# How side-chain swaps shape a nanobody's fit to a DUF3791 protein

The target is a small DUF3791 domain-containing protein from the FCB group of bacteria. The nanobody's site is mostly helical, with an exposed tryptophan and a hydrophobic patch bordered by charged residues.

Target sequence: MRDQVLWRKTGRIVAMLADHLNIDVERALDILYNSHTYALLSNPDSGLQLQSDQYILADLLQELDV

Starting nanobody (VHH): QVQLQESGGGLVQAGGSLRLSCAASGRIFDLFMVAWFRQTPGKEREFVAAILWRGTSALYADSVKGRLTISRGNAKNTVSLQMNVLKPDDTAVYYCAAMELGPAGDKDYWGQGTQVTVSS

The predicted pose of the binder on its target:
């Protein structure tokens, strides 16, 4: 259950990032996977997985300085 | 609709290797993400790895990094999971799953699973 929810959330964030930066989803996935935001998102102790998709995207965009 | 069928499971000794395959059929969109999950009795399904249907970028669970590799399969419309240096803890039913990326991505698809058993 937790991992399925995170997987779906990750997919939504990839699509949102690609749209926001006007890049393809392959590049967006690579960016997300290598980010500190994803390290926190995938760590259940961080609590980031409980935040909205928009909150997480905002955090990621801030990390990328865009 | 998308239909997924796993294959390649079986019995293997610890330290051995196994290659799982997931064949997809039906209406496949360019913006699909395909993943492997695994499940042992009494536990929830655990994420293993994911890849974009039309790409090479992949995600991995920390527990499998360096041992398991997801890639597009040799046959068309397939995704593979190469499993190396297998441990008894890798024993599980392995499921192939797919989801469509995007705002309407509320549907996911699952195969029936393939058993992997790693003997000590």
């Amino acid at each position: 259950m937790r991992d399925q929810v995170l997987w779906r959330k990750t997919g939504r964030i990839v699509a949102m990032l690609a749209d926001h930066l006007n890049i393809d989803v392959e590049r967006a996935l690579d960016i997300l996977y290598n980010s500190h935001t994803y390290a926190l998102l995938s760590n259940p102790d961080s609590g980031l997985q409980l935040q909205s998709d928009q909150y997480i995207l905002a955090d990621l965009l801030q990390e990328l300085d865009v | 609709q998308v239909q997924l069928q796993e294959s390649g499971g079986g019995l293997v000794q610890a330290g051995g290797s196994l290659r799982l395959s997931c064949a997809a059929s039906g209406r496949i969109f360019d913006l699909f993400m395909v993943a492997w999950f695994r499940q042992t009795p009494g536990k929830e399904r655990e994420f293993v790895a994911a890849i974009l249907w039309r790409g090479t970028s992949a995600l991995y669970a920390d527990s499998v990094k360096g041992r398991l590799t997801i890639s597009r399969g040799n046959a068309k419309n397939t995704v593979s999971l190469q499993m190396n240096v297998l441990k008894p803890d890798d024993t599980a039913v392995y499921y192939c799953a797919a989801m469509e990326l995007g705002p309407a991505g509320d549907k996911d698809y699952w195969g029936q699973g393939t058993q992997v058993t790693v003997s000590s």

Structures and outcomes here are computed rather than measured, with each gain or loss reflecting how a prediction model rates the interface. Numbering is sequential along each chain, not by an antibody scheme. Swaps are always in the nanobody, and each round builds on the best design so far, the current lead.

## The face around target Trp7 and Arg8

Round 1 makes Ala50Arg/Ala58Val in CDR2, where the alanines only graze target Trp7 and Tyr33, respectively. The pair is predicted to be harmless but no improvement, so the start remains the current lead. Arg50 reaches target Tyr33, while Val58 finds no steady partner. Nanobody Phe32 gains hydrophobic contacts as other residues lose some, which may even out.

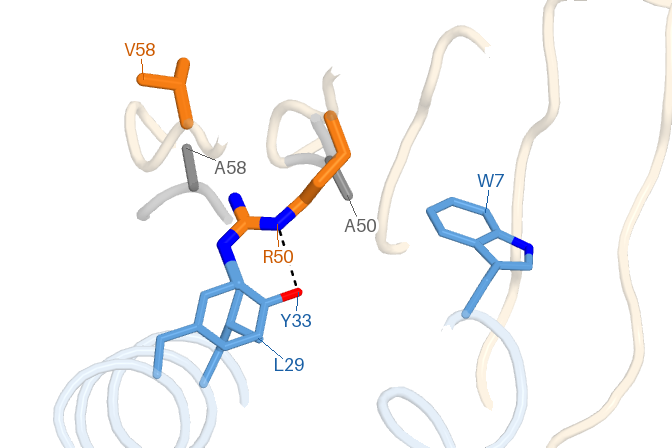
Ala50Arg/Ala58Val, with old side chains in gray, new ones in orange, and target Trp7, Leu29 and Tyr33 in blue. Dashes in these pictures mark polar contacts in a single prediction; a bond that most other predictions lack is treated as absent in the text.

Round 2, Met33Val/Met99Val, shortens two side chains lying against target Trp7. Met33 also touches target Leu29, and Met99 target Arg8. The result is a large predicted loss. The nanobody can no longer be placed reliably, so contacts cannot say which swap is responsible.

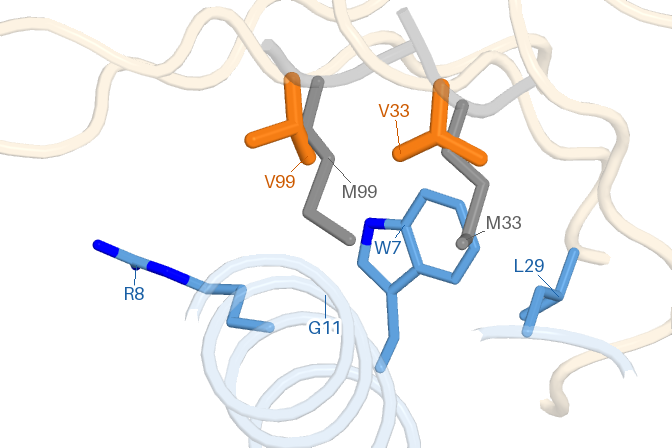
Met33Val/Met99Val beside target Trp7, Arg8 and Leu29.

Round 3 tries Ala35Phe/Met99Ser, again replacing two residues that rest on target Trp7. This is predicted to be very harmful, and the binding arrangement becomes uncertain. Phenylalanine may crowd the tryptophan, or serine may leave it poorly covered.

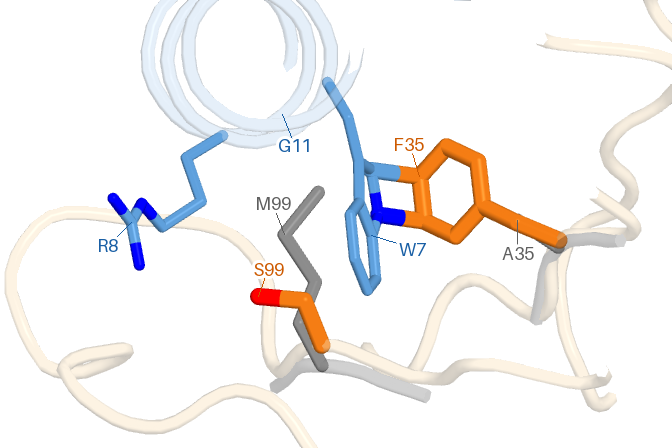
Ala35Phe/Met99Ser near target Trp7, Arg8 and Gly11.

Round 4 combines Met99Val/Asp106Glu in CDR3. Met99 lies against target Trp7 and Arg8, and Asp106 makes a backbone hydrogen bond to that arginine. A large predicted gain makes this the current lead.

Val99 stays on target Trp7, while Glu106 touches target Arg8 and forms a salt bridge with target Arg12. Nanobody Phe32 also settles onto target Gly11, Val14 and Ala15. Both the charge pairing and the added hydrophobic contact could contribute. Since Val99 is tolerated here, Met33Val looks the likelier problem in round 2.

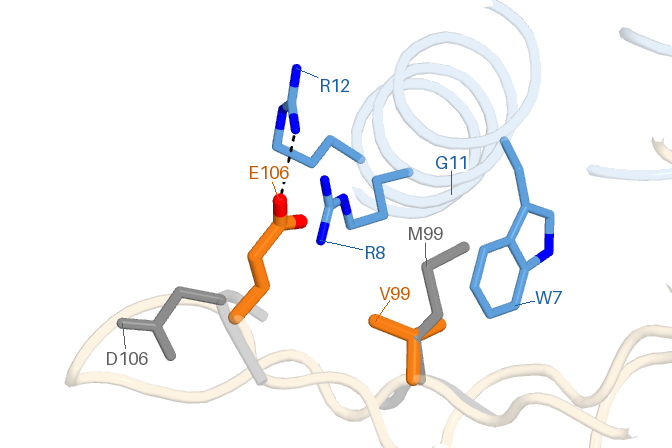
Met99Val/Asp106Glu with target Trp7, Arg8 and Arg12.

Round 5, Ala35Val/Ala97Leu, enlarges two alanines that touch target Trp7. The predicted loss is large, with no dependable placement of the nanobody. Together with round 3, this suggests that small side chains here leave the hollow the tryptophan needs, though neither position is tested alone.

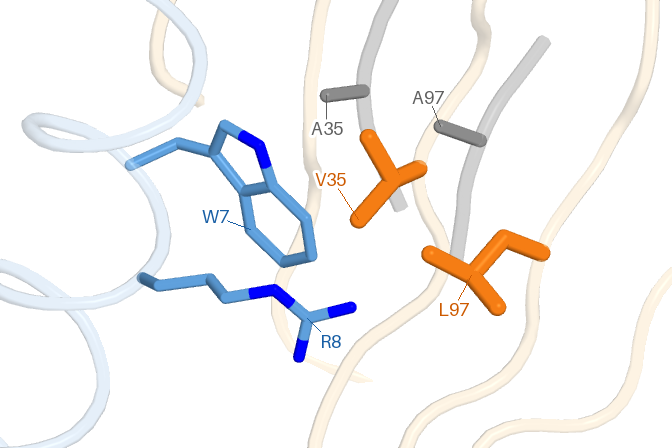
Ala35Val/Ala97Leu next to target Trp7 and Arg8.

## CDR2 and the helix carrying target Glu26

Round 6 introduces Ser57Tyr/Leu59Asn. Ser57 sits against target Glu26 and Leu29, and Leu59 against target Leu29 and Tyr33. The pair is predicted to do substantial harm. Tyr57 extends to target Asp30 and Tyr33, but Asn59 gives up target Leu29, and nanobody Tyr60 loses its backbone hydrogen bond to target Tyr33. Added bulk at 57 or polarity at 59 may disturb a close fit.

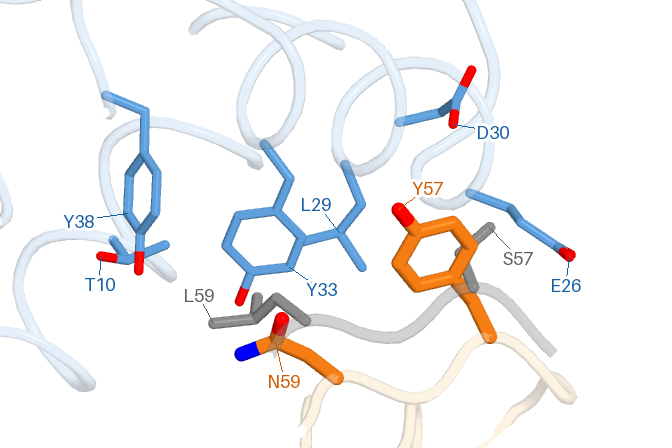
Ser57Tyr/Leu59Asn along target Glu26, Leu29, Asp30 and Tyr33.

In round 7, Leu52Val/Thr56Ser trims a leucine touching target Val25, Glu26 and Leu29, and a threonine whose backbone bonds to that glutamate. A predicted loss follows. Ser56 keeps the backbone bond, but Val52 no longer reaches target Val25, making the shorter hydrophobic side chain a plausible cause.

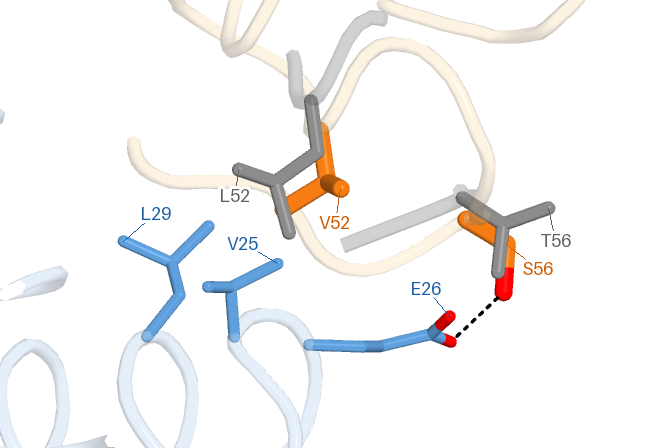
Leu52Val/Thr56Ser facing target Val25, Glu26 and Leu29.

Round 8 changes the same two residues, with the same original contacts, through Leu52Gln/Thr56Val. It brings a large predicted loss, and the round 4 design remains the current lead. No reliable complex emerges. A polar amide may suit the hydrophobic patch poorly, but Val56 could share the blame.

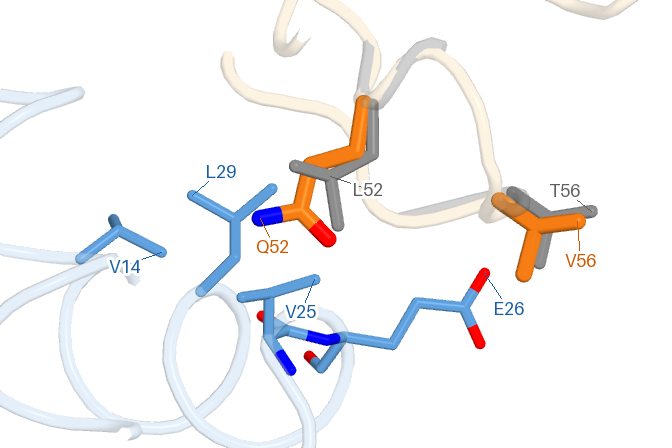
Leu52Gln/Thr56Val laid onto the earlier design's pose, with target Val14, Val25, Glu26 and Leu29.

## CDR3 and CDR1 along the target's first helix

Round 9 makes Glu106Asp/Asp108Ile. Glu106 forms a salt bridge with target Arg12, and Asp108 with target Arg8. The combination is predicted to be helpful and becomes the current lead.

Asp106 only brushes target Arg8 in this model, while Ile108 lies along target Gln4 and Arg8. Arginine has a hydrocarbon stem beneath its charged tip, and covering that stem may be worth more than an exposed salt bridge. The two swaps are not separated, however.

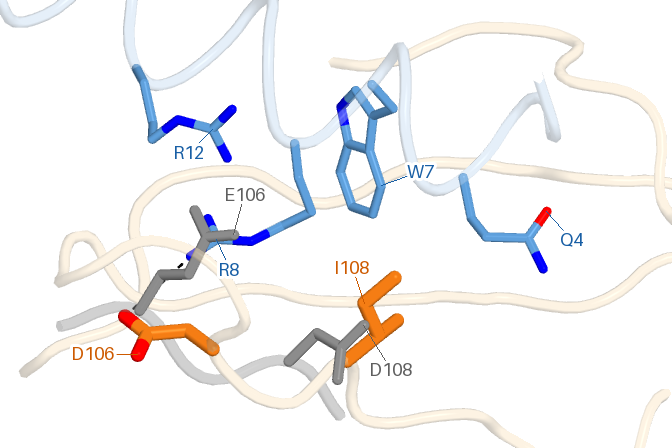
Glu106Asp/Asp108Ile with target Gln4, Trp7, Arg8 and Arg12.

Round 10 tests Phe32Trp/Val99Leu. In the current lead, Phe32 touches target Gly11 and Val25, and Val99 touches target Trp7 and Arg8. There is a predicted gain, and both swaps carry forward.

Trp32 covers target Gly11, Val14, Ala15 and Val25 and hydrogen-bonds to the glycine's backbone. Leu99 keeps valine's partners. Glycine leaves room on a helix for a broad ring, and leucine may fill its own space more snugly, so either swap could explain the gain.

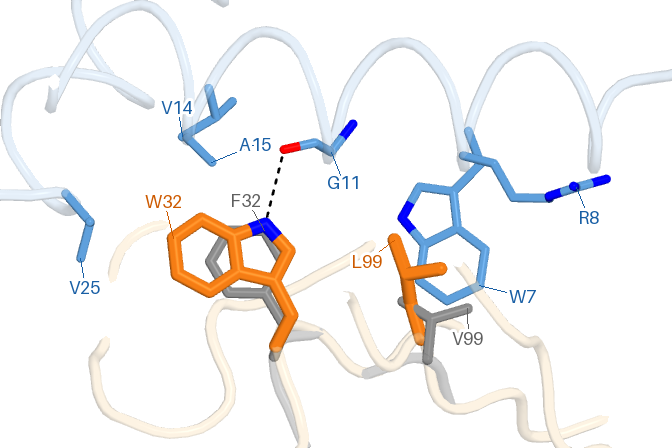
Phe32Trp/Val99Leu against target Trp7, Arg8, Gly11, Val14, Ala15 and Val25.

## Contacts across both helices

Round 11 applies Ser57Arg/Ile108Trp. Ser57 hydrogen-bonds to target Glu26 and touches target Leu29, while Ile108 now rests on target Trp7 and Arg8. The predicted loss is severe. Without a trustworthy arrangement to inspect, crowding by either larger side chain is only a guess.

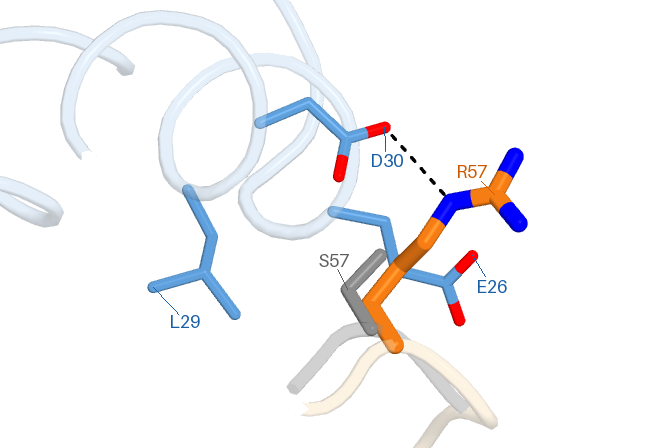
Ser57Arg near target Glu26, Leu29 and Asp30.

Round 12, Trp32Phe/Thr56Ser, changes the ring over target Gly11 and the threonine whose backbone bonds to target Glu26. Predicted binding is essentially unchanged, and the current lead stays. Phe32 covers the same patch without the hydrogen bond, and Ser56 retains the backbone bond. This suggests that ring coverage matters more than tryptophan's hydrogen bond, and that Leu99 may have contributed in round 10.

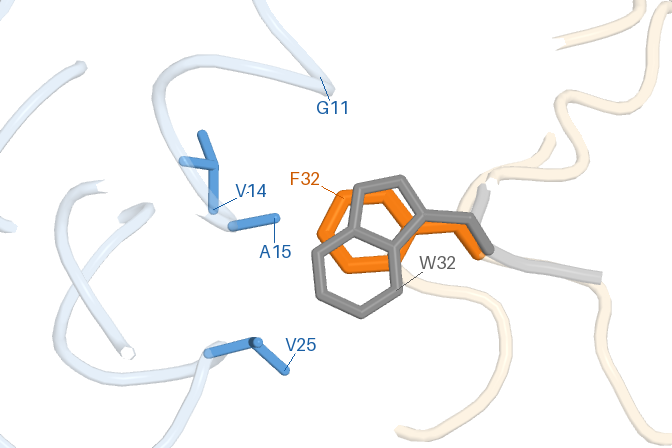
Trp32Phe over target Gly11, Val14, Ala15 and Val25.

Round 13 uses Ser57Arg/Leu59Trp, replacing the serine bonded to target Glu26 and the leucine spanning target Leu29 and Tyr33. These swaps are predicted to be harmful. Arg57 gains a salt bridge with target Asp30, but nanobody positions 56 and 57 lose their hydrogen bonds to target Glu26, and Trp59 misses target Leu29. The new charge pair apparently cannot make up for them.

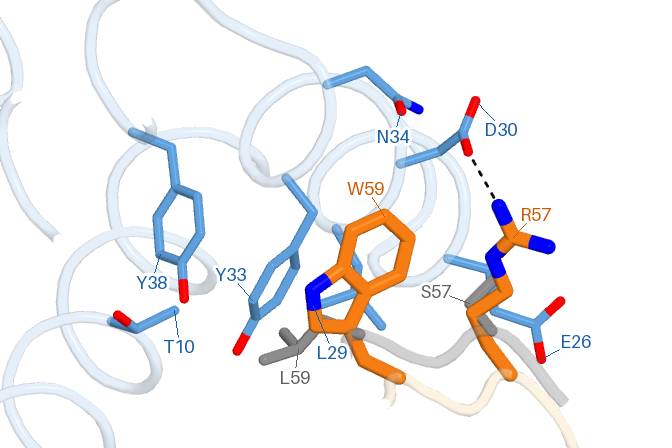
Ser57Arg/Leu59Trp beside target Glu26, Leu29, Asp30 and Tyr33.

Round 14 brings Met33Phe/Ala58Thr. Met33 contacts target Trp7, and Ala58 just skims target Leu29 and Tyr33. The outcome is a large predicted loss. Phe33 adds contact with target Gly11 and Leu29, and Thr58 stays peripheral. However, nanobody Trp32 loses target Val14, and Ser57 loses its bond to the backbone of target Glu26. A rigid ring may displace its neighbors, though these modest shifts do not fully explain the drop.

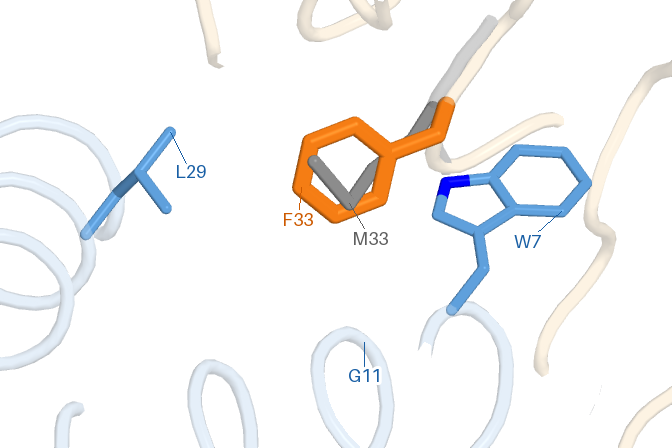
Met33Phe among target Trp7, Gly11 and Leu29.

Round 15 makes Trp32Leu/Asp106Arg. Trp32 covers the patch around target Gly11, and in the current lead Asp106 forms salt bridges with target Arg8 and Arg12. Together the swaps give a predicted loss. Leu32 reaches only target Gly11, Arg106 hardly meets target Arg8, and nanobody Ser57 lets go of target Glu26. Reduced coverage and repulsion between positive charges are both plausible causes.

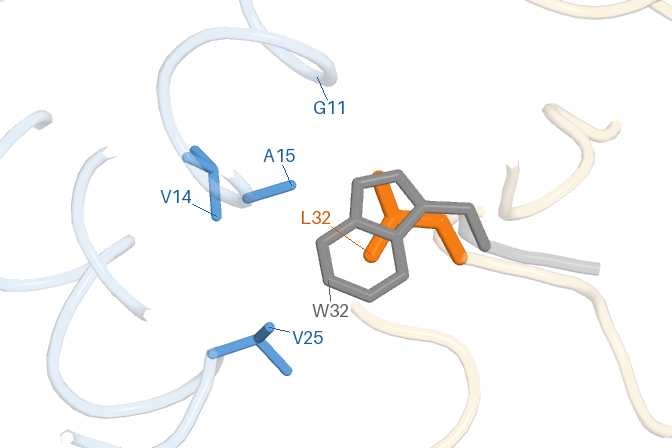
Trp32Leu with target Gly11, Val14, Ala15 and Val25.

Round 16 pairs Thr56Ser/Ile108Leu. Thr56 bonds through its backbone to target Glu26, and Ile108 lies on target Trp7 and Arg8. The pair is predicted to be neutral and is not kept. Ser56 preserves the bond, and Leu108 keeps both partners while adding target Gln4, so similar side chains seem interchangeable here.

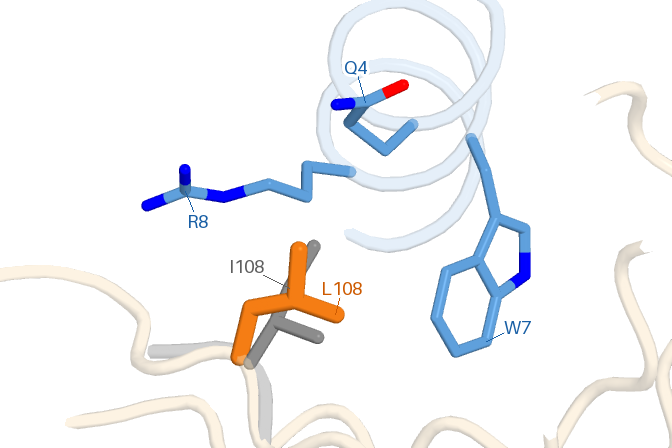
Ile108Leu alongside target Gln4, Trp7 and Arg8.

## The whole interface

The best design overall comes from round 10 and differs from the start by Phe32Trp/Met99Leu/Asp108Ile. It shows a large predicted gain over the start, with a confidently modelled interface.

Final sequence: QVQLQESGGGLVQAGGSLRLSCAASGRIFDLWMVAWFRQTPGKEREFVAAILWRGTSALYADSVKGRLTISRGNAKNTVSLQMNVLKPDDTAVYYCAALELGPAGDKIYWGQGTQVTVSS

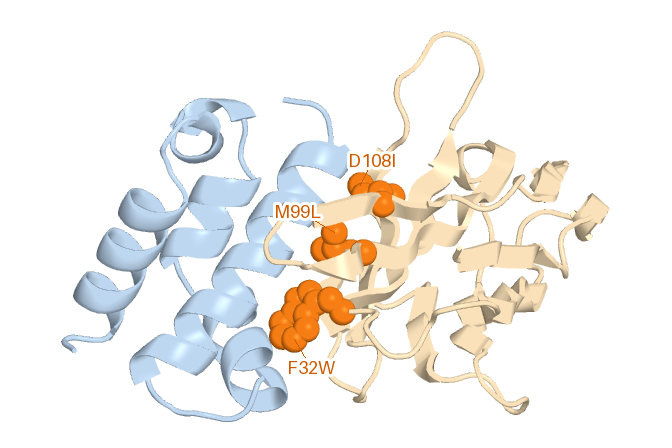
The final complex, with the target in pale blue, the nanobody in pale orange and side chains that differ from the start as orange spheres.

The predictions favor a hydrophobic pocket around target Trp7. The nanobody builds it from small Ala35 and Ala97, flexible Met33, aliphatic Leu99, and framework Phe37 and Phe47, the last two never varied. Nearby, they favor an aromatic ring at nanobody position 32 over target Gly11, isoleucine or leucine at 108 along target Arg8, and an acidic residue at 106 near target Arg8 and Arg12.

In CDR2, the preferred designs keep Leu52 and Leu59 against target Val25, Leu29 and Tyr33. They hold target Glu26 through hydrogen bonds from Ser57 and from threonine or serine at 56.

Because the swaps come in pairs, the cautions are inferences. The predictions argue against bulk at nanobody positions 35, 57 and 97, valine or phenylalanine at 33, shorter or polar replacements for the CDR2 leucines, and positive charge at 106. Extra contacts from a bigger side chain seem to help little when they cost the close fit of its neighbors.